The target, a nuclear transport factor 2 family protein from unclassified Chitinophagaceae: MHGLTPTYSASFVMDSAKNTETVLALWQEWKSGDLSKSRSHFADSMAFFLADGSSMMGPTDTLMKGMQAYRGSFTKMEKCWKQFCCVKCTDKNENWVAVWGNEIETNQAGEVDTISLQETWRFNKEGKVNMMFQALRKGVPLLRRVNKLNTEF

The starting binder, an antibody Fv: VH: QVQLQESGPGLVKPSETLSLTCTVSGGSVTSRYRSWGWIRQPPGKGLEWIGSIIGGRSTFYNPSLKSRVTISVDTSKNQFSLKMNSMTAADTAVYYCARLSMFGGVFLFSNSKSDGDYWGQGTLVTVSS VL: QSALTQPPSVSGAPGQRVAISCTGSSANIGAYNYVHWYQQLPRTAPKLLIYGNSKRPSGVPDRFSGSQSGTSASLVITGLQPEDEADYFCQSVDYDESSPVFGTGTKVTVL

Predicted structure:
Amino acid sequence: MHGLTPTYSASFVMDSAKNTETVLALWQEWKSGDLSKSRSHFADSMAFFLADGSSMMGPTDTLMKGMQAYRGSFTKMEKCWKQFCCVKCTDKNENWVAVWGNEIETNQAGEVDTISLQETWRFNKEGKVNMMFQALRKGVPLLRRVNKLNTEF
Amino acid sequence: QVQLQESGPGLVKPSETLSLTCTVSGGSVTSRYRSWGWIRQPPGKGLEWIGSIIGGRSTFYNPSLKSRVTISVDTSKNQFSLKMNSMTAADTAVYYCARLSMFGGVFLFSNSKSDGDYWGQGTLVTVSS
Amino acid sequence: QSALTQPPSVSGAPGQRVAISCTGSSANIGAYNYVHWYQQLPRTAPKLLIYGNSKRPSGVPDRFSGSQSGTSASLVITGLQPEDEADYFCQSVDYDESSPVFGTGTKVTVL
């Protein structure tokens, strides 16, 4: 091992499905447009690192008001997940969920945008989400090819 | 560095439509979570937010003005624009374009010192017959 | 109407401390929204002075400080300088309308 020391020990184990269920609920609540149930999943403070390089940090109650307002600017929302990975970092006592999926957004003017999302969600020792990293790409990957590579053709 | 410049007429007749354009350099009007907005200031008075656009698609308007305001983008020119119908003398003000905090200016949170708001120099619009 | 209330003016001699109050309601500052402050020099655009209640952008002197408590916020200028003579506006977000709301503005006069 020469020249690189990671911030994390790279000691990860499989995690239970509970945290994955939380991220699925967050995605379903985003899709539905009512984020009132989402609050209970978050710690009291959050950090969002968004795909365009912007970030938001602060009290969750305040950040969620902005998220609810932004979500409300879309008249239709379709969101479909493809794959999850959940792990626990044993030396940091942190649980992580990575999710891949697509989002189709229709704004008030009827314009449609389709994006491919990758999000990584961090859970603290109390089982609350306290951080999220987002990446996106324009367009939608071919779901059928991705599924065949991951399962079988 | 982000720079913003307003352009448009300085004089508008009552009942007509104001059309202003903001030209942006050093940033993209379609950057997904960046908020671009219009604010006005009547002479000697305070600031009033008119509306914002996030990512070139999501618009937010001041409820008292929303029936007569439209904000749009021209991606090819990296511009965003304001149209305000049915102008009256009460609409005489300096009009600013700005890069505001996220979500149409609903909230601003940053732990980074690199994210300040950026304002154009302002353009006076007088509504007079 | 949900404008934030500020005193119309405050004054101080060079080197003195002045404070500017910003009073809101449970629908804005009291809903735990962050308060921002803008400085507007004569005939110029507003410039962000304080964000997130108390944080200073790069280039803002440490004699400017902000705080928030309950439904109110405060901007304090210590070591008042002649170039601090300007209009100062607080800004919050109206929680019910999901929109920016500005204060009525305070003119700071340096004696």

The site combines a helical face, from Thr62 to Ser73, with strands carrying Leu50, Met56 and Met57, a loop bearing Asp52, and an acidic patch of Glu103, Glu105 and Asp113. Binder residues are marked HC (heavy chain) or LC (light chain), unmarked residues are the target's, and numbering runs sequentially along each chain. All structures and outcomes here are predictions, with no measurements behind them.

Does the binder bind better with HC Y33P + HC R57F + LC Y34H + LC Y95V? HC Tyr33 hydrogen-bonds to Asp52 and Gln134, HC Arg57 pairs with Glu105 and Asp113, LC Tyr34 grazes Met57, and LC Tyr95 meets Lys65. No, it is predicted to bind far worse. No reliable pose emerges, plausibly because several polar anchors disappear together.

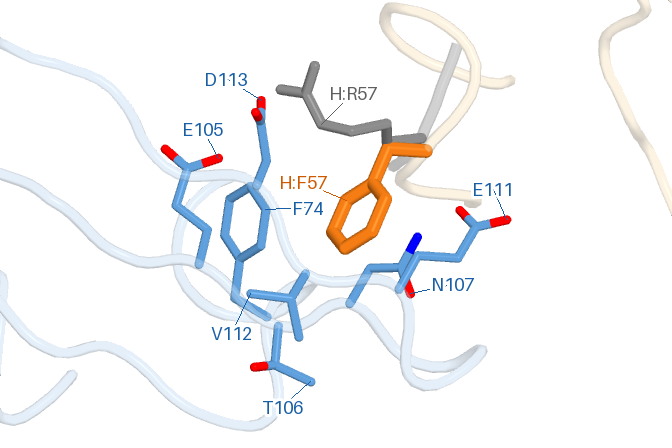
HC R57F is overlaid near Glu105, Asn107 and Asp113, with the old side chain gray, the new one orange and the target blue. Throughout, dashed lines are the polar contacts of just the one model drawn; the discussion ignores those that don't recur across predictions.

How should HC R32F + HC F103Y + LC Y34D + LC S98G rank against the running best? HC Arg32 bridges to Glu105 and Asp113, HC Phe103 lies against Tyr70, and both LC residues hardly reach the target. Far below it, by prediction. The pose is uncertain, but phenylalanine cannot supply the charge an acidic patch probably favors.

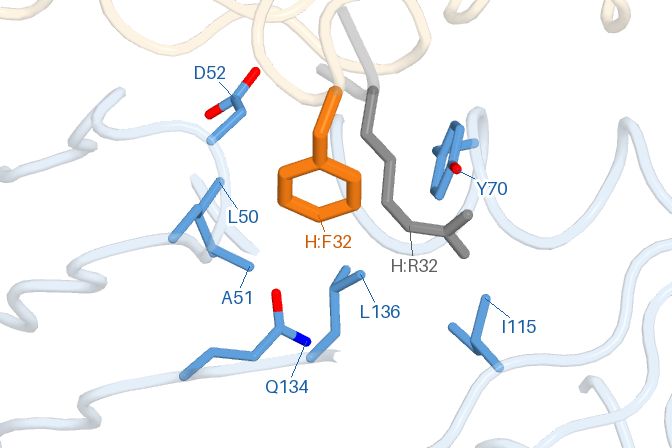
HC R32F is overlaid near Asp52, Ile115 and Leu136.

Would HC F60N + HC V106T + HC F107L bind better or worse? The original residues rest on Ser73, Ala69 and Gly66, respectively. Far worse, the model says. HC Leu107 finds Met56, but the two polar replacements make no lasting contact, suggesting that this helix prefers nonpolar cover.

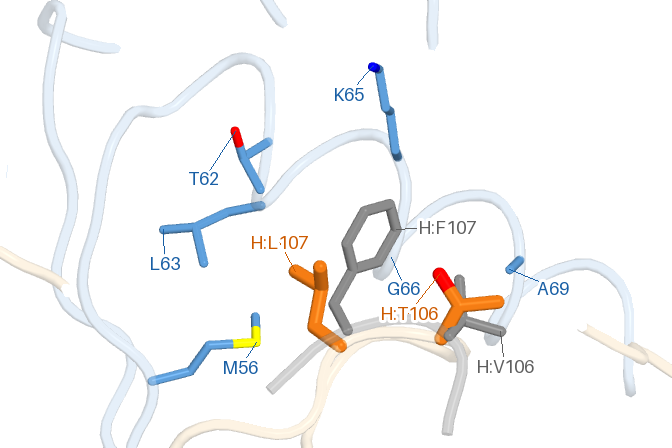
HC F107L + HC V106T appear with Met56, Gly66 and Ala69.

Does HC F60Y + HC F103W + LC S98D strengthen or weaken the complex? The phenylalanines touch Ser73 and Tyr70, while the serine skims Ala69. It greatly weakens the modelled complex. HC Tyr60 gains hydrogen bonds to the helix backbone and HC Trp103 adds Met56, though HC Arg32 loses Asp113. These contacts do not explain so large a drop.

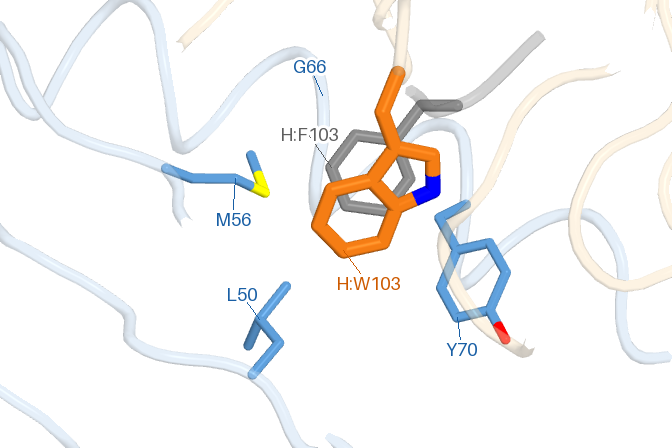
HC F103W appears with Met56 and Tyr70.

Does HC F109Y + LC A31D strengthen the binder's hold? HC Phe109 sits against Met57 and Leu63, and LC Ala31 brushes Thr62. Yes, predicted binding strengthens, and this becomes the running best. HC Tyr109 keeps Met57, LC Asp31 has no steady partner, and LC Tyr32 gains Pro59, leaving the cause unclear.

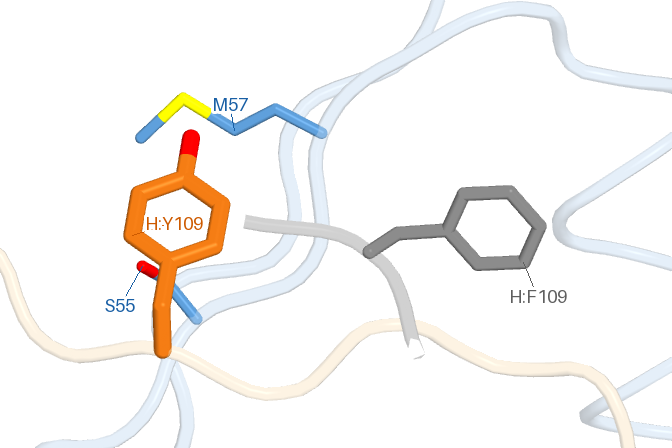
HC F109Y is overlaid near Ser55 and Met57.

Is HC S58N + HC V106I + LC Y32G a gain, a loss or a wash? HC Ser58 hydrogen-bonds to Ser73, HC Val106 now touches Gly66, and LC Tyr32 meets Pro59, Asp61 and Thr62. A predicted gain, and all three mutations carry forward. HC Asn58 bonds to Ser73's side chain and backbone and reaches Phe74, while HC Ile106 covers Thr62 and Leu63. LC Gly32 makes little contact, but its neighbors engage Lys65, LC Asp31 by a salt bridge and LC Asn33 by a hydrogen bond. Glycine may let that loop settle, although any of the three could contribute.

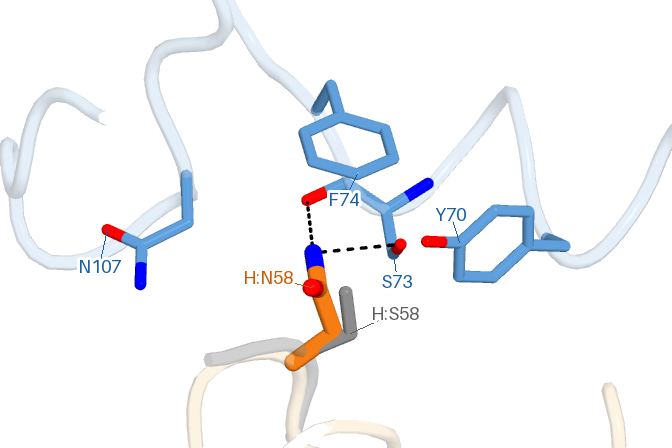
HC S58N appears with Tyr70, Ser73 and Phe74.

Is binding better with HC Y33A + HC M102E + HC L108I + LC G32D? HC Tyr33 nestles among Leu50, Asp52, Tyr70 and Gln134, HC Met102 and HC Leu108 touch Met56, and LC Gly32 grazes Thr62. No, it is computed to be far worse. No dependable pose forms; removing a ring and putting charge beside methionine may both hurt.

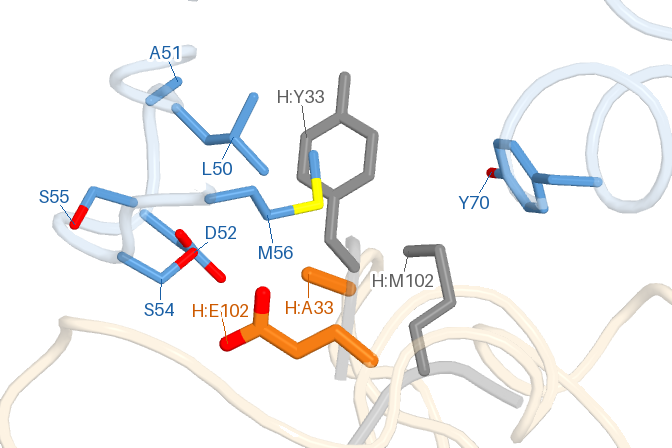
HC Y33A + HC M102E appear with Leu50, Asp52, Met56 and Tyr70.

Where should HC S31A + HC Y33F + HC L108I + HC Y109F rank? HC Ser31 and HC Tyr33 hydrogen-bond to Asp52 and Gln134, respectively, while the other two touch Met56 and Met57. Far below the running best in predicted binding. Both rings still pack, but those two hydrogen bonds vanish and HC Ile108 disengages, so the hydroxyls may matter as well as shape.

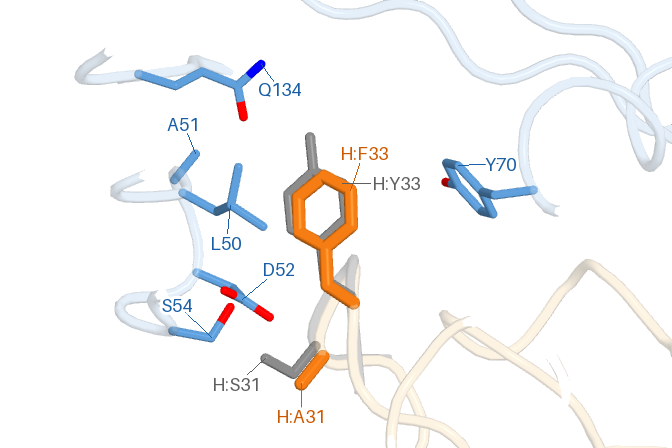
HC Y33F + HC S31A appear with Asp52, Tyr70 and Gln134.

Would HC L108V + LC N33W bind better or worse? HC Leu108 leans on Met56, and LC Asn33 hydrogen-bonds to Lys65. Worse, by prediction. HC Val108 keeps Met56 and adds Leu63, while LC Trp33 merely rests against Lys65. Extra packing perhaps fails to repay the lost bond.

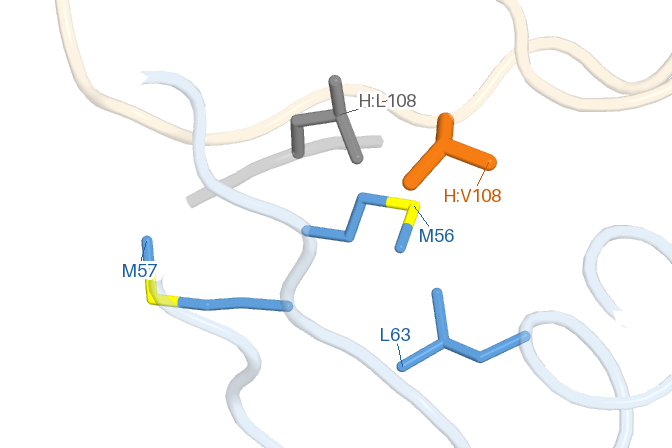
HC L108V is overlaid near Met56 and Leu63.

Does HC S31L + HC I54V + HC F60L + HC Y109Q strengthen or weaken the complex? These positions contact Asp52, Tyr70, Ser73 and Met57, in order. It weakens the computed complex sharply. HC Val54 keeps Tyr70, but HC Leu31 touches Asp52 without bonding, HC Leu60 disengages, and HC Gln109 moves to Thr62. Losing a hydroxyl bond and two rings probably adds up.

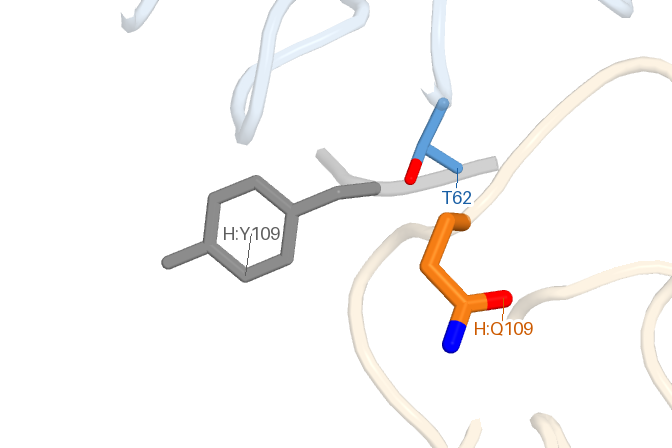
HC Y109Q is overlaid near Thr62.

Does HC S31T + HC Y33D + HC F60L tighten the hold? The first two positions hydrogen-bond to Asp52, and the third covers Ser73. No, expected binding gets far weaker. There is no trustworthy pose, though an aspartate beside Asp52 would likely be repelled.

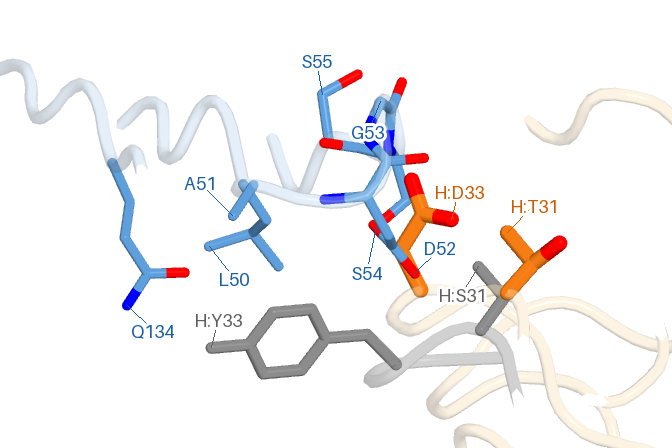
HC Y33D + HC S31T are overlaid near Leu50, Asp52 and Gln134.

Gain, loss or wash for HC R32G + LC D31E? HC Arg32 now pairs with Glu103 and Glu105, and LC Asp31 with Lys65. A large predicted loss. The pose shifts and neither replacement keeps those salt bridges, presumably because glycine has no charge and glutamate has a different reach.

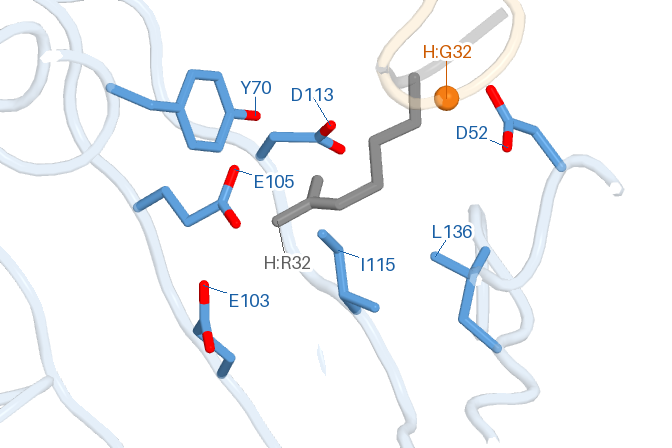
HC R32G appears with Asp52, Glu103 and Glu105.

Does the binder do better with HC G104L + HC D115G + LC E97I + LC S98N? HC Gly104 and LC Glu97 have no steady contact, HC Asp115 skims Ser54 and Ser55, and LC Ser98 grazes Ala69. Yes, predicted binding improves, making this the running best. HC Leu104 covers Gly66, Ala69 and Tyr70, LC Asn98 settles on Ala69, and the other two stay clear. Filling space along the helix is a likely reason, though this trial isolates no mutation.

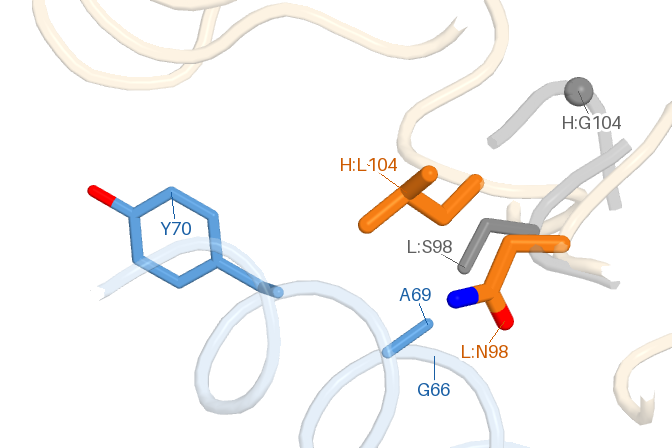
HC G104L + LC S98N are overlaid near Gly66, Ala69 and Tyr70.

How should HC L108S + LC N33Y + LC Y34L rank? HC Leu108 now touches Ser54, LC Asn33 bonds to Lys65, and LC Tyr34 lies on Thr62. Below the running best, the model says. HC Ser108 and LC Leu34 largely let go, and LC Tyr33 contacts Lys65 without bonding. Again, a ring may be a poor substitute for that asparagine.

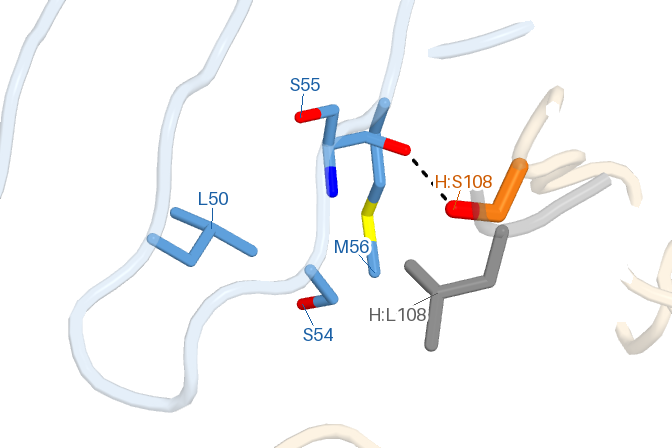
HC L108S appears with Ser54, Ser55 and Met56.

Would HC F103Y + LC D31E + LC Y95R bind better or worse? HC Phe103 touches Met56 and Tyr70, LC Asp31 pairs with Lys65, and LC Tyr95 spans Lys65, Gly66 and Ala69. Far worse, by prediction. HC Tyr103 loses contact, LC Glu31 keeps only a backbone hydrogen bond, and LC Arg95 puts positive charge beside Lys65, probably adding repulsion just where a salt bridge is lost.

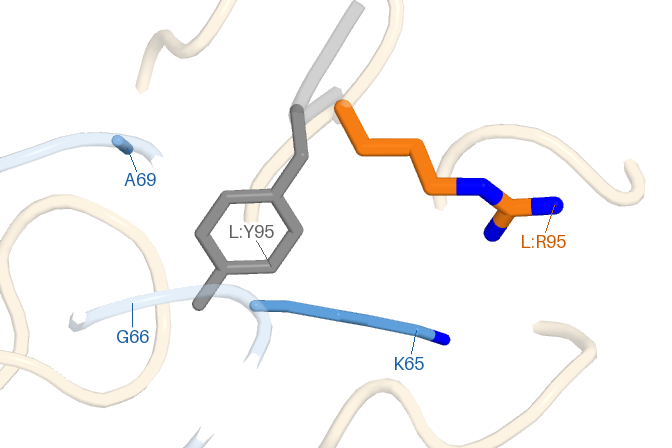
LC Y95R appears with Lys65, Gly66 and Ala69.

The overall best, predicted to bind far better than the start, carries HC S58N + HC G104L + HC V106I + HC F109Y + HC D115G + LC A31D + LC Y32G + LC E97I + LC S98N.

Its sequence: VH: QVQLQESGPGLVKPSETLSLTCTVSGGSVTSRYRSWGWIRQPPGKGLEWIGSIIGGRNTFYNPSLKSRVTISVDTSKNQFSLKMNSMTAADTAVYYCARLSMFLGIFLYSNSKSGGDYWGQGTLVTVSS VL: QSALTQPPSVSGAPGQRVAISCTGSSANIGDGNYVHWYQQLPRTAPKLLIYGNSKRPSGVPDRFSGSQSGTSASLVITGLQPEDEADYFCQSVDYDINSPVFGTGTKVTVL

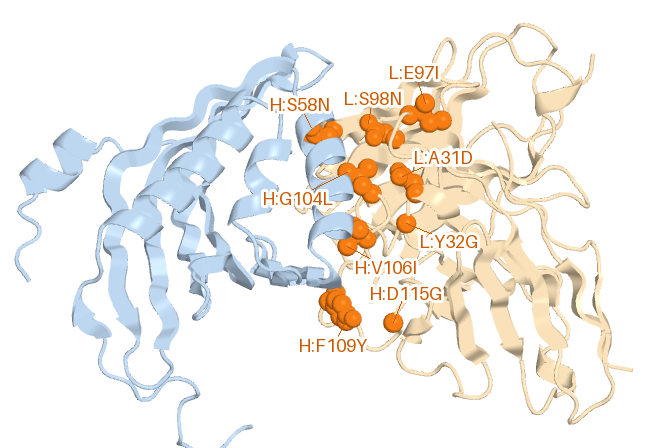
The final complex has the target pale blue, the binder pale orange and side chains that differ from the start as orange spheres.

What, then, does this target want? Since mutations come in groups, each preference is an inference. The predictions favor arginines at HC 32 and HC 57 facing the acidic patch, with HC Ser31 and HC Tyr33 supplying hydrogen bonds around Asp52 and Gln134. Along the helix and Met56, they favor nonpolar cover from HC Phe60, HC Phe103, HC Leu104 and HC Ile106, flanked by HC Asn58 bonding to Ser73 and an aromatic ring at HC 109 on Met57. Around Lys65, they favor the short polar side chains of LC Asp31 and LC Asn33 beside the ring of LC Tyr95.

They disfavor replacing HC Tyr33 or the phenylalanines at HC 60 and HC 103, removing the arginines, trading hydrogen bonds for bulk, and placing like charges beside Asp52 or Lys65. Even conservative swaps, such as glutamate at LC 31 or isoleucine or valine for HC Leu108, appear only in designs predicted to bind less well.